# Side-chain replacements in a minibinder against a bacterial thioesterase

Our target was the bacterial acyl-CoA thioester hydrolase/thioesterase-3.

Target sequence: MDDNGFSIFTTRLQVRPDDIDLNAHVHHSRYLDYVLAARFDQMERCYGMSMGQFLERGLSWFVRTAHIEHLRPLAMGQWMTVETRIGNIGRRGVRVDFEIHREVDGRLCAEGYFDYQLVSRDSGRPVTLPEDIVEQYSL

Starting minibinder: SDEEEIQAGIEEMASLIRNGDAEAAFDYAQQFQAKFFKERGLTPTSEEYQKASREFLRVYREALERANQ

Predicted complex (target, then binder):
Amino acid sequence: MDDNGFSIFTTRLQVRPDDIDLNAHVHHSRYLDYVLAARFDQMERCYGMSMGQFLERGLSWFVRTAHIEHLRPLAMGQWMTVETRIGNIGRRGVRVDFEIHREVDGRLCAEGYFDYQLVSRDSGRPVTLPEDIVEQYSL
Amino acid sequence: SDEEEIQAGIEEMASLIRNGDAEAAFDYAQQFQAKFFKERGLTPTSEEYQKASREFLRVYREALERANQ
């Protein structure tokens, strides 16, 4: 993943039995779940910003757009690394870029991005990113 | 020096991969970085931590690719 000045974080995950289709490969829809799980881990472990902290502030993240390119398969029992970083920071949301590499040979399996929008839990409407969140993400 | 210690950690991780233990290698690298930078008051977002993490990951993937050959 290219250096764009934003922090890059990595999480190691394993393919689960229920992720597999009849061809013994990870179903394409499961890759997005891997990225979301990895980002959840990285937000707490690396940024110190847990989902619970956002909920206490009456905020939640909404995925508006997900883009993924599938390059190489993952199979049952295989391990992967999920790299994420901020792609850019907007007024009301962020783009998170990702790459998934398989452990068996280190090769890129999938890449893409999520466009997250920050919303008020009370109103369900988008909100401007608080300054402290912008500062933390800009590290 | 700090750079020499980081390079030694990277080599230990690479050695674990060459010996067939990619799980141990990843865990070792993550624990090494967490301990090394915590002792220096640095968080994962710091420039120094990020630089080391990128180098660890670069070597990790190269070693996995070579081990698969």
């Amino acid at each position: 993943m290219d250096d764009n000045g934003f922090s890059i974080f990595t999480t190691r995950l394993q393919v689960r039995p229920d992720d597999i289709d009849l061809n013994a490969h990870v179903h394409h829809s499961r890759y997005l779940d891997y990225v979301l799980a990895a980002r959840f881990d990285q937000m707490e472990r690396c940024y110190g910003m847990s989902m619970g902290q956002f909920l206490e502030r009456g905020l939640s993240w909404f995925v508006r757009t997900a883009h993924i390119e599938h390059l190489r398969p993952l199979a049952m029992g295989q391990w992967m690394t999920v790299e994420t970083r901020i792609g850019n920071i907007g007024r009301r949301g962020v783009r998170v870029d990702f790459e998934i590499h398989r452990e068996v040979d280190g090769r890129l399996c999938a890449e893409g991005y999520f466009d997250y929008q920050l919303v008020s839990r009370d109103s369900g409407r988008p909100v401007t990113l608080p300054e402290d969140i912008v500062e933390q993400y800009s590290l | 020096s700090d750079e020499e210690e980081i390079q030694a950690g990277i080599e230990e991780m690479a050695s674990l991969i060459r010996n067939g233990d990619a799980e141990a290698a990843f865990d070792y690298a993550q624990q090494f970085q967490a301990k090394f930078f915590k002792e220096r008051g640095l968080t994962p977002t710091s420039e120094e931590y990020q630089k080391a993490s990128r180098e660890f990951l670069r070597v990790y993937r190269e070693a996995l690719e070579r081990a698969n050959q």

Every structure and outcome here was computed, and no binding was measured.

## F26I

Let's begin with F26I, which was strongly disfavored by the calculation relative to the starting design, our first template. Phe26, on the binder's second helix, had rested against target Thr10, Arg12 and Thr81. With isoleucine, the binder could not be placed reliably, perhaps because a branched side chain cannot cover that patch as a flat ring does.

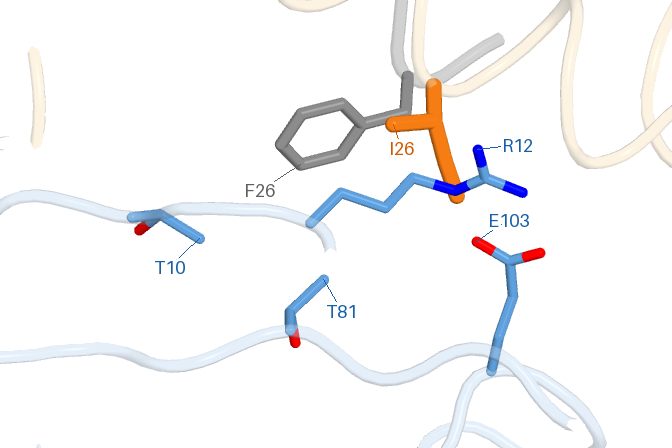
F26I overlaid on the template's pose, with the old side chain gray, the new one orange, and target Thr10, Arg12, Thr81 and Glu103 blue. The close-ups each come from a single predicted structure, whose polar contacts are dashed; the discussion ignores those that don't recur across predictions.

## R61Y

On the third helix, R61Y ranked far worse. Binder Arg61 had formed a salt bridge with target Glu83 while lying against target His101 and hydrogen-bonding to it. Tyrosine offers no positive charge to a carboxylate, which may be why no dependable complex emerged.

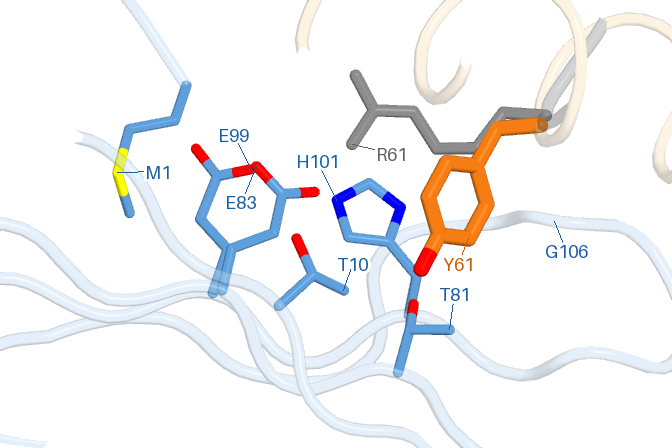
R61Y superimposed on the template's pose, near target Thr81, Glu83 and His101.

## Y60K

Next door, Y60K gave a much poorer predicted binder. The template's Tyr60 had hydrogen-bonded to target Glu103. You might expect lysine to suit a glutamate, yet the variant's placement was uncertain, suggesting that a flexible, charged chain was no substitute for a hydroxyl on a rigid ring.

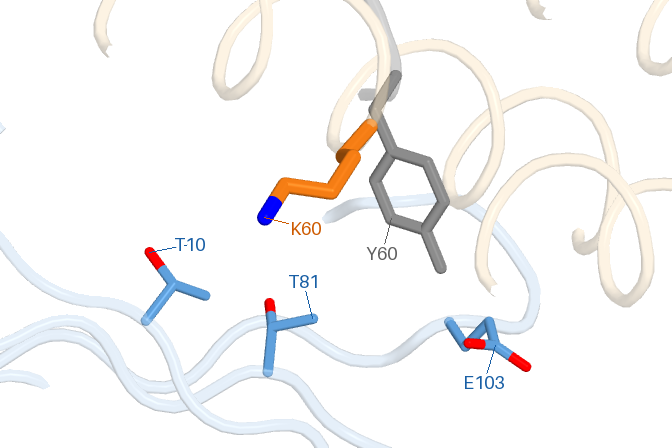
Y60K overlaid on the template's pose, with target Thr10, Thr81 and Glu103.

## F26L

Back on the second helix, F26L was computed to be highly unfavorable. Leucine is hydrophobic and suits a helix better than isoleucine, but it too left the docking unresolved. That pointed toward the missing aromatic ring as the trouble.

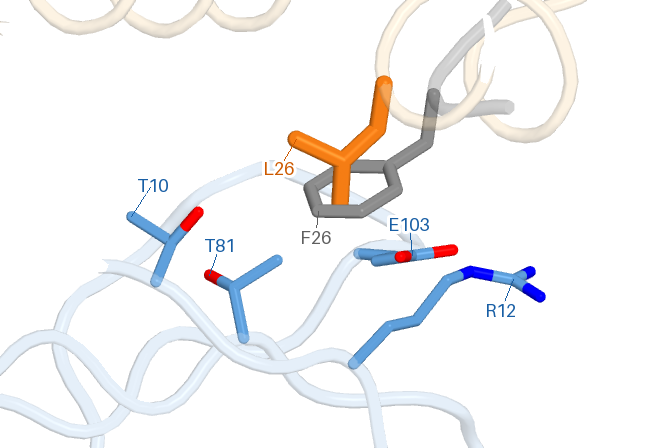
F26L beside target Thr10, Arg12, Thr81 and Glu103.

## L64M+N68F

The pair L64M+N68F was predicted to impair binding severely. Near the end of the binder's third helix, Leu64 had touched target Glu103 and Gly106, and Asn68 had touched target Asp105. The variant had no trustworthy pose. This acidic loop may have accommodated the longer or bulkier groups poorly, though we cannot separate the two replacements.

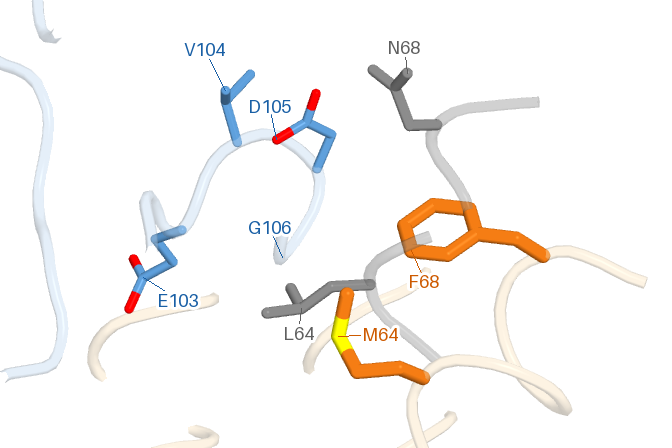
L64M+N68F laid over the template's pose, along the target loop from Glu103 to Gly106.

## E65V

E65V ranked far better and became the template. Glu65, on the binder's third helix, had only grazed target Asp105, whereas valine settled against it. Removing a negative charge beside an acidic loop plausibly relieved repulsion.

Contacts changed elsewhere too. Binder Gln30 gained a hydrogen bond to target Arg45, the backbone of binder Thr45 gained one to target Ser7, and binder Leu57 reached target Thr10. Binder Glu23, meanwhile, lost its packing against target Arg12.

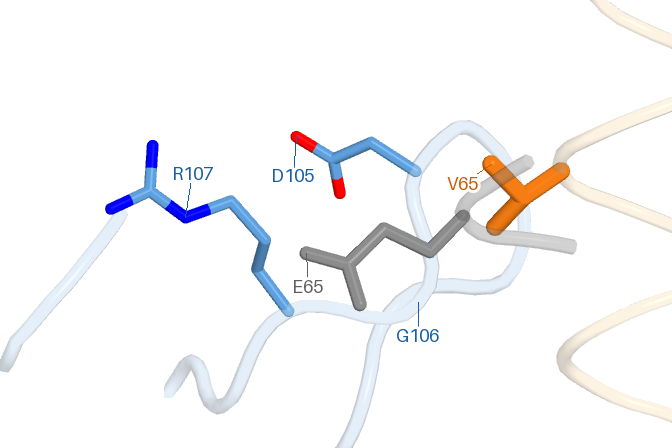
E65V with target Asp105, Gly106 and Arg107.

## E23D+L57T

Against that new template, E23D+L57T was heavily disfavored by the calculation. Binder Glu23 had scarcely met target Arg12, but Leu57, on the third helix, had leaned on target Thr10 and Glu83. With both shortened, no reliable arrangement was found. Losing leucine's bulk was a plausible cause, although neither replacement was tested alone.

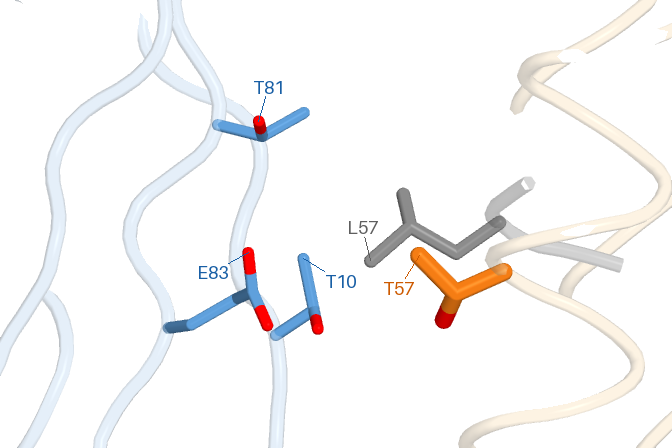
L57T superimposed on the template's pose, facing target Thr10, Thr81 and Glu83.

## E47P+L64V

E47P+L64V was a better predicted binder, and both replacements were carried forward. At binder position 47, early in the third helix, neither glutamate nor proline made a lasting target contact. At position 64, the smaller valine kept leucine's contact with target Glu103. The backbone hydrogen bond from binder Thr45 to target Ser7 disappeared.

So the contacts did not explain the gain. Proline might have steadied the start of the helix, but either replacement could have been responsible.

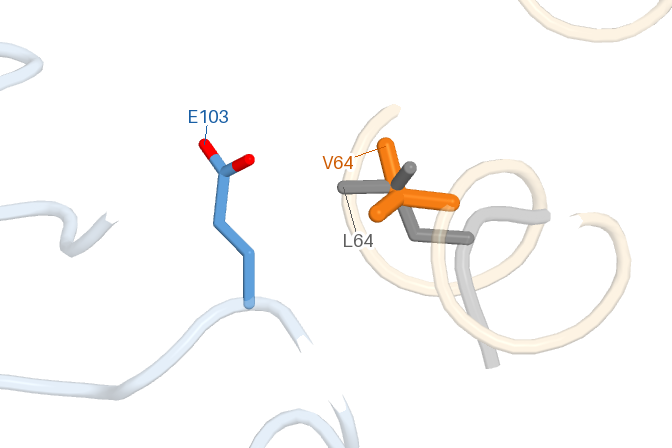
L64V next to target Glu103.

## R61A

The calculation strongly disfavored R61A. In this template, binder Arg61 engaged target Thr81 through a hydrogen bond, Glu83 through a salt bridge and His101 through packing. Alanine's methyl group presumably could not supply those interactions, and the binder's position became uncertain.

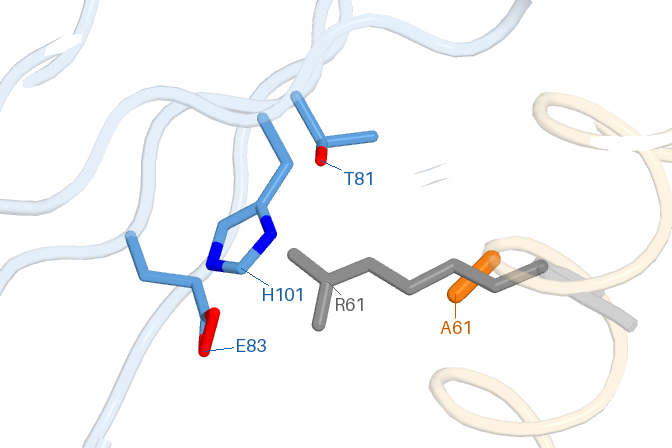
R61A overlaid on the template's pose, with target Thr81, Glu83 and His101.

## A22L

A22L ranked about the same, so the template kept its alanine. Ala22, on the binder's second helix, had just brushed target Arg12, and leucine only skimmed target Arg12 and Glu103. The extra hydrophobic surface apparently found little to bury itself against.

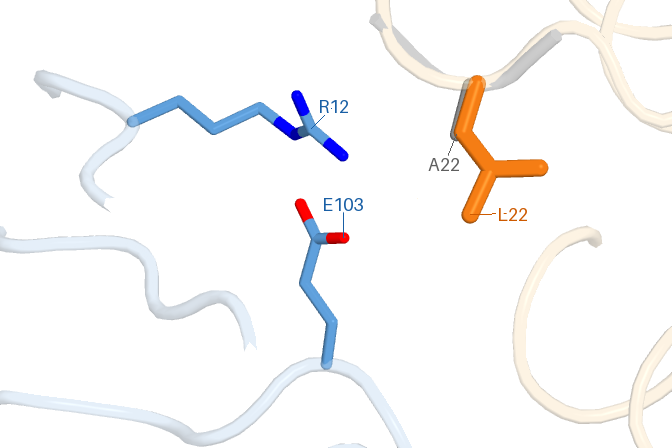
A22L near target Arg12 and Glu103.

## A22D+P44V

Together, A22D+P44V made a far poorer predicted binder, with no convincing docked structure. Pro44, in the binder's loop between the second and third helices, had sat against target Cys46. Valine may have loosened that loop, or aspartate at binder position 22 may have been unwelcome near target Glu103. This variant could not distinguish those explanations.

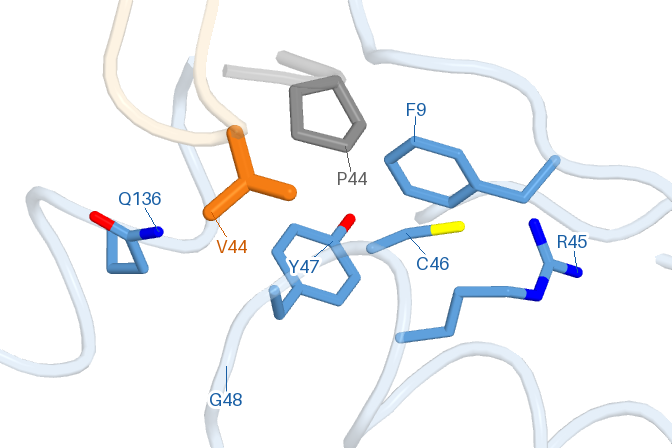
P44V laid over the template's pose, among target Phe9, Arg45, Cys46 and Tyr47.

## R61L

R61L was computed to be very unfavorable. Leucine offers hydrocarbon for packing, but it cannot reproduce arginine's bonds to target Thr81 and Glu83, and the binding mode was left undefined. As with tyrosine and alanine, the missing charge seemed to matter.

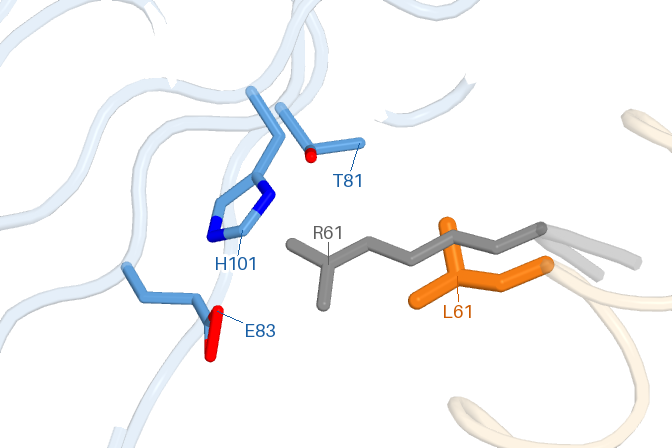
R61L superimposed on the template's pose, beside target Thr81, Glu83 and His101.

## R61K

What about R61K? It ranked worse, though less drastically than the neutral replacements. Lysine preserved the salt bridge to target Glu83 but gave up the contacts with target Thr81 and His101. Elsewhere, binder Asn68 gained a hydrogen bond to the backbone of target Glu103, and binder Gln30 lost its bond to target Arg45. Charge apparently did part of the job, and arginine's broad guanidinium group the rest.

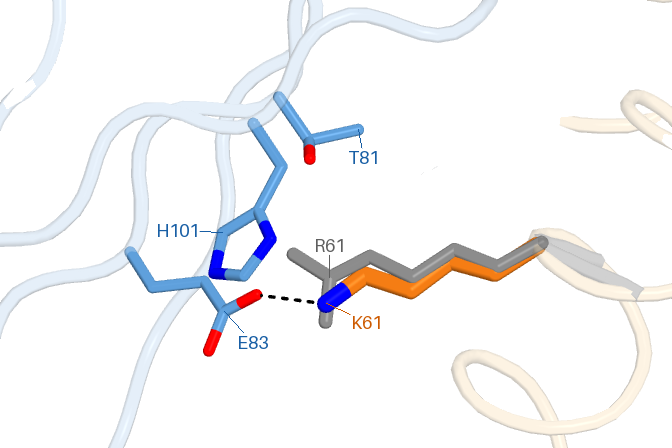
R61K facing target Thr81, Glu83 and His101.

## Q50G

Q50G was predicted to impair binding greatly. Gln50, on the binder's third helix, had lain against target Ser7 and Ile8 and hydrogen-bonded to the Ile8 backbone. Glycine removes that side chain and tends to destabilize helices, and either effect could explain why the variant lacked a credible pose.

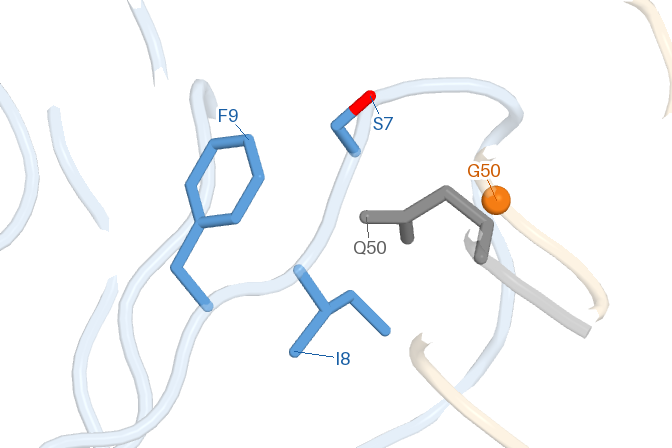
Q50G overlaid on the template's pose, with target Ser7, Ile8 and Phe9.

## P44F+L57R

The combination P44F+L57R ranked far worse, and the binder shifted on the target. Where proline had touched target Cys46, binder Phe44 also reached target Phe9, Tyr47 and Leu139, and its backbone hydrogen-bonded to target Ser7. Binder Arg57 exchanged leucine's contacts with target Thr10 and Glu83 for packing against target Ile8 and a hydrogen bond to its backbone.

Binder Phe26 and Asn68 gained contacts too. However, binder Gln50 lost its bond to the target backbone, and binder Gln30 and Thr45 came away from target Arg45 and Tyr47, respectively. The new contacts seemingly did not compensate for the disturbed arrangement, though neither replacement can be blamed alone.

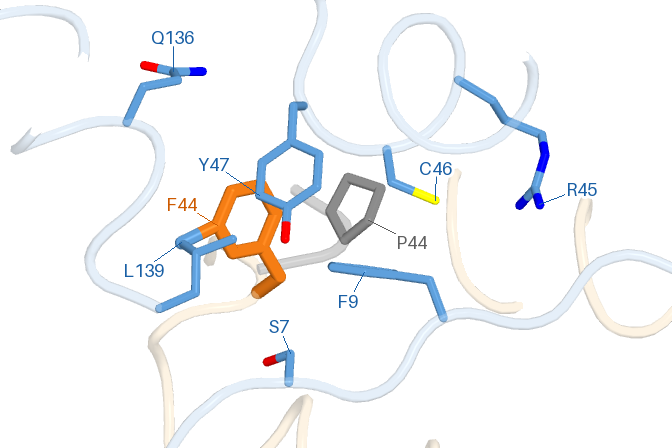
P44F among target Ser7, Phe9, Cys46, Tyr47 and Leu139.

## F26M

F26M was sharply disfavored by the calculation. Methionine still lay against target Arg12, as phenylalanine had. Binder Asn68 moved its hydrogen bond from the backbone of target Val104 to that of Glu103 and packed against Val104. These small changes hardly explained the penalty, but the result again fitted a preference for a flat ring beside the target's arginine.

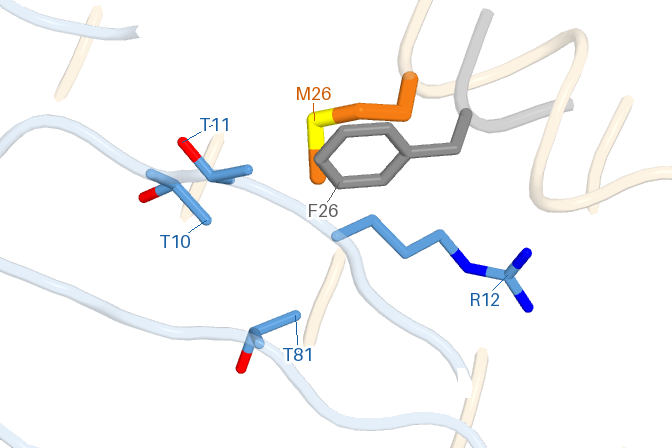
F26M with target Thr10, Thr11, Arg12 and Thr81.

## E23S

E23S was predicted to improve binding and joined the template. Glu23, on the binder's second helix, had made only glancing contact with target Arg12 and Trp79, while serine formed a hydrogen bond to Arg12. A short, well-placed hydroxyl apparently served better than an opposite charge that hardly engaged.

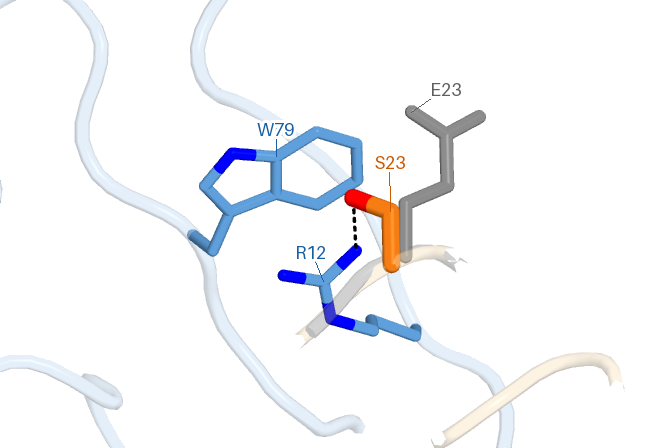
E23S beside target Arg12 and Trp79.

## Q50R

Q50R was a much poorer predicted binder. Arginine formed a salt bridge with target Asp3 and touched target Gly5, abandoning glutamine's hold on target Ser7 and the Ile8 backbone. Binder Phe26 gained packing against target Thr10 and Thr11, and the backbone of binder Pro44 bonded to target Ser7. But binder Gln30, Pro44 and Thr45 lost their respective contacts with target Arg45, Cys46 and Tyr47. Taken with glycine, this suggested that glutamine's length and amide suited the site.

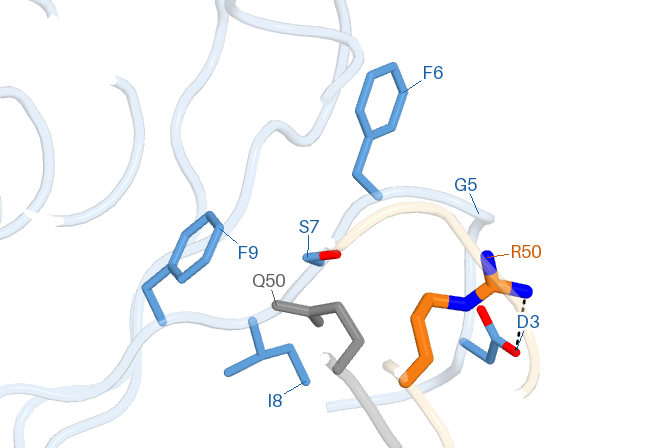
Q50R near target Asp3, Gly5, Ser7 and Ile8.

## E23S+E47P+L64V+E65V

The best design overall carried E23S+E47P+L64V+E65V. It ranked far better than the start, and its interface was predicted with confidence.

Final sequence: SDEEEIQAGIEEMASLIRNGDASAAFDYAQQFQAKFFKERGLTPTSPEYQKASREFLRVYREAVVRANQ

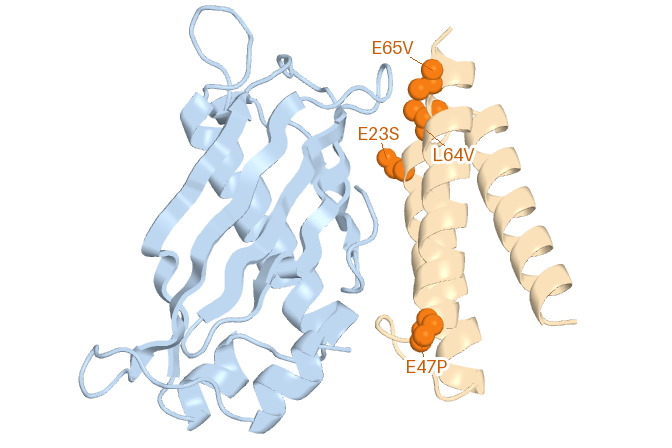
The whole final complex, with the target pale blue, the binder pale orange and the side chains of E23S+E47P+L64V+E65V as orange spheres.

So what did this target want from a binder? At the target's strands, the predictions favored binder Phe26 against target Arg12, and binder Arg61 spanning target Thr81, Glu83 and His101. Binder Tyr60 hydrogen-bonded to target Arg12 and Glu103, while a small hydroxyl at binder position 23 also engaged Arg12. At the target's loops, they favored binder Gln50 for the Ile8 backbone and a compact, uncharged binder Val65 beside Asp105.

The evidence for the binder's Pro44, Pro47, Leu57, Val64 and Asn68 was less direct, since those positions changed only in pairs. Binder Gln30 and Thr45, which met the target's helix, were never varied.

The predictions argued against aliphatic or methionine side chains at binder position 26, lysine at 60, glycine or arginine at 50, glutamate at 23 or 65, and every tested substitute for Arg61. They favored preserving the central contacts and fitting small, neutral side chains around them.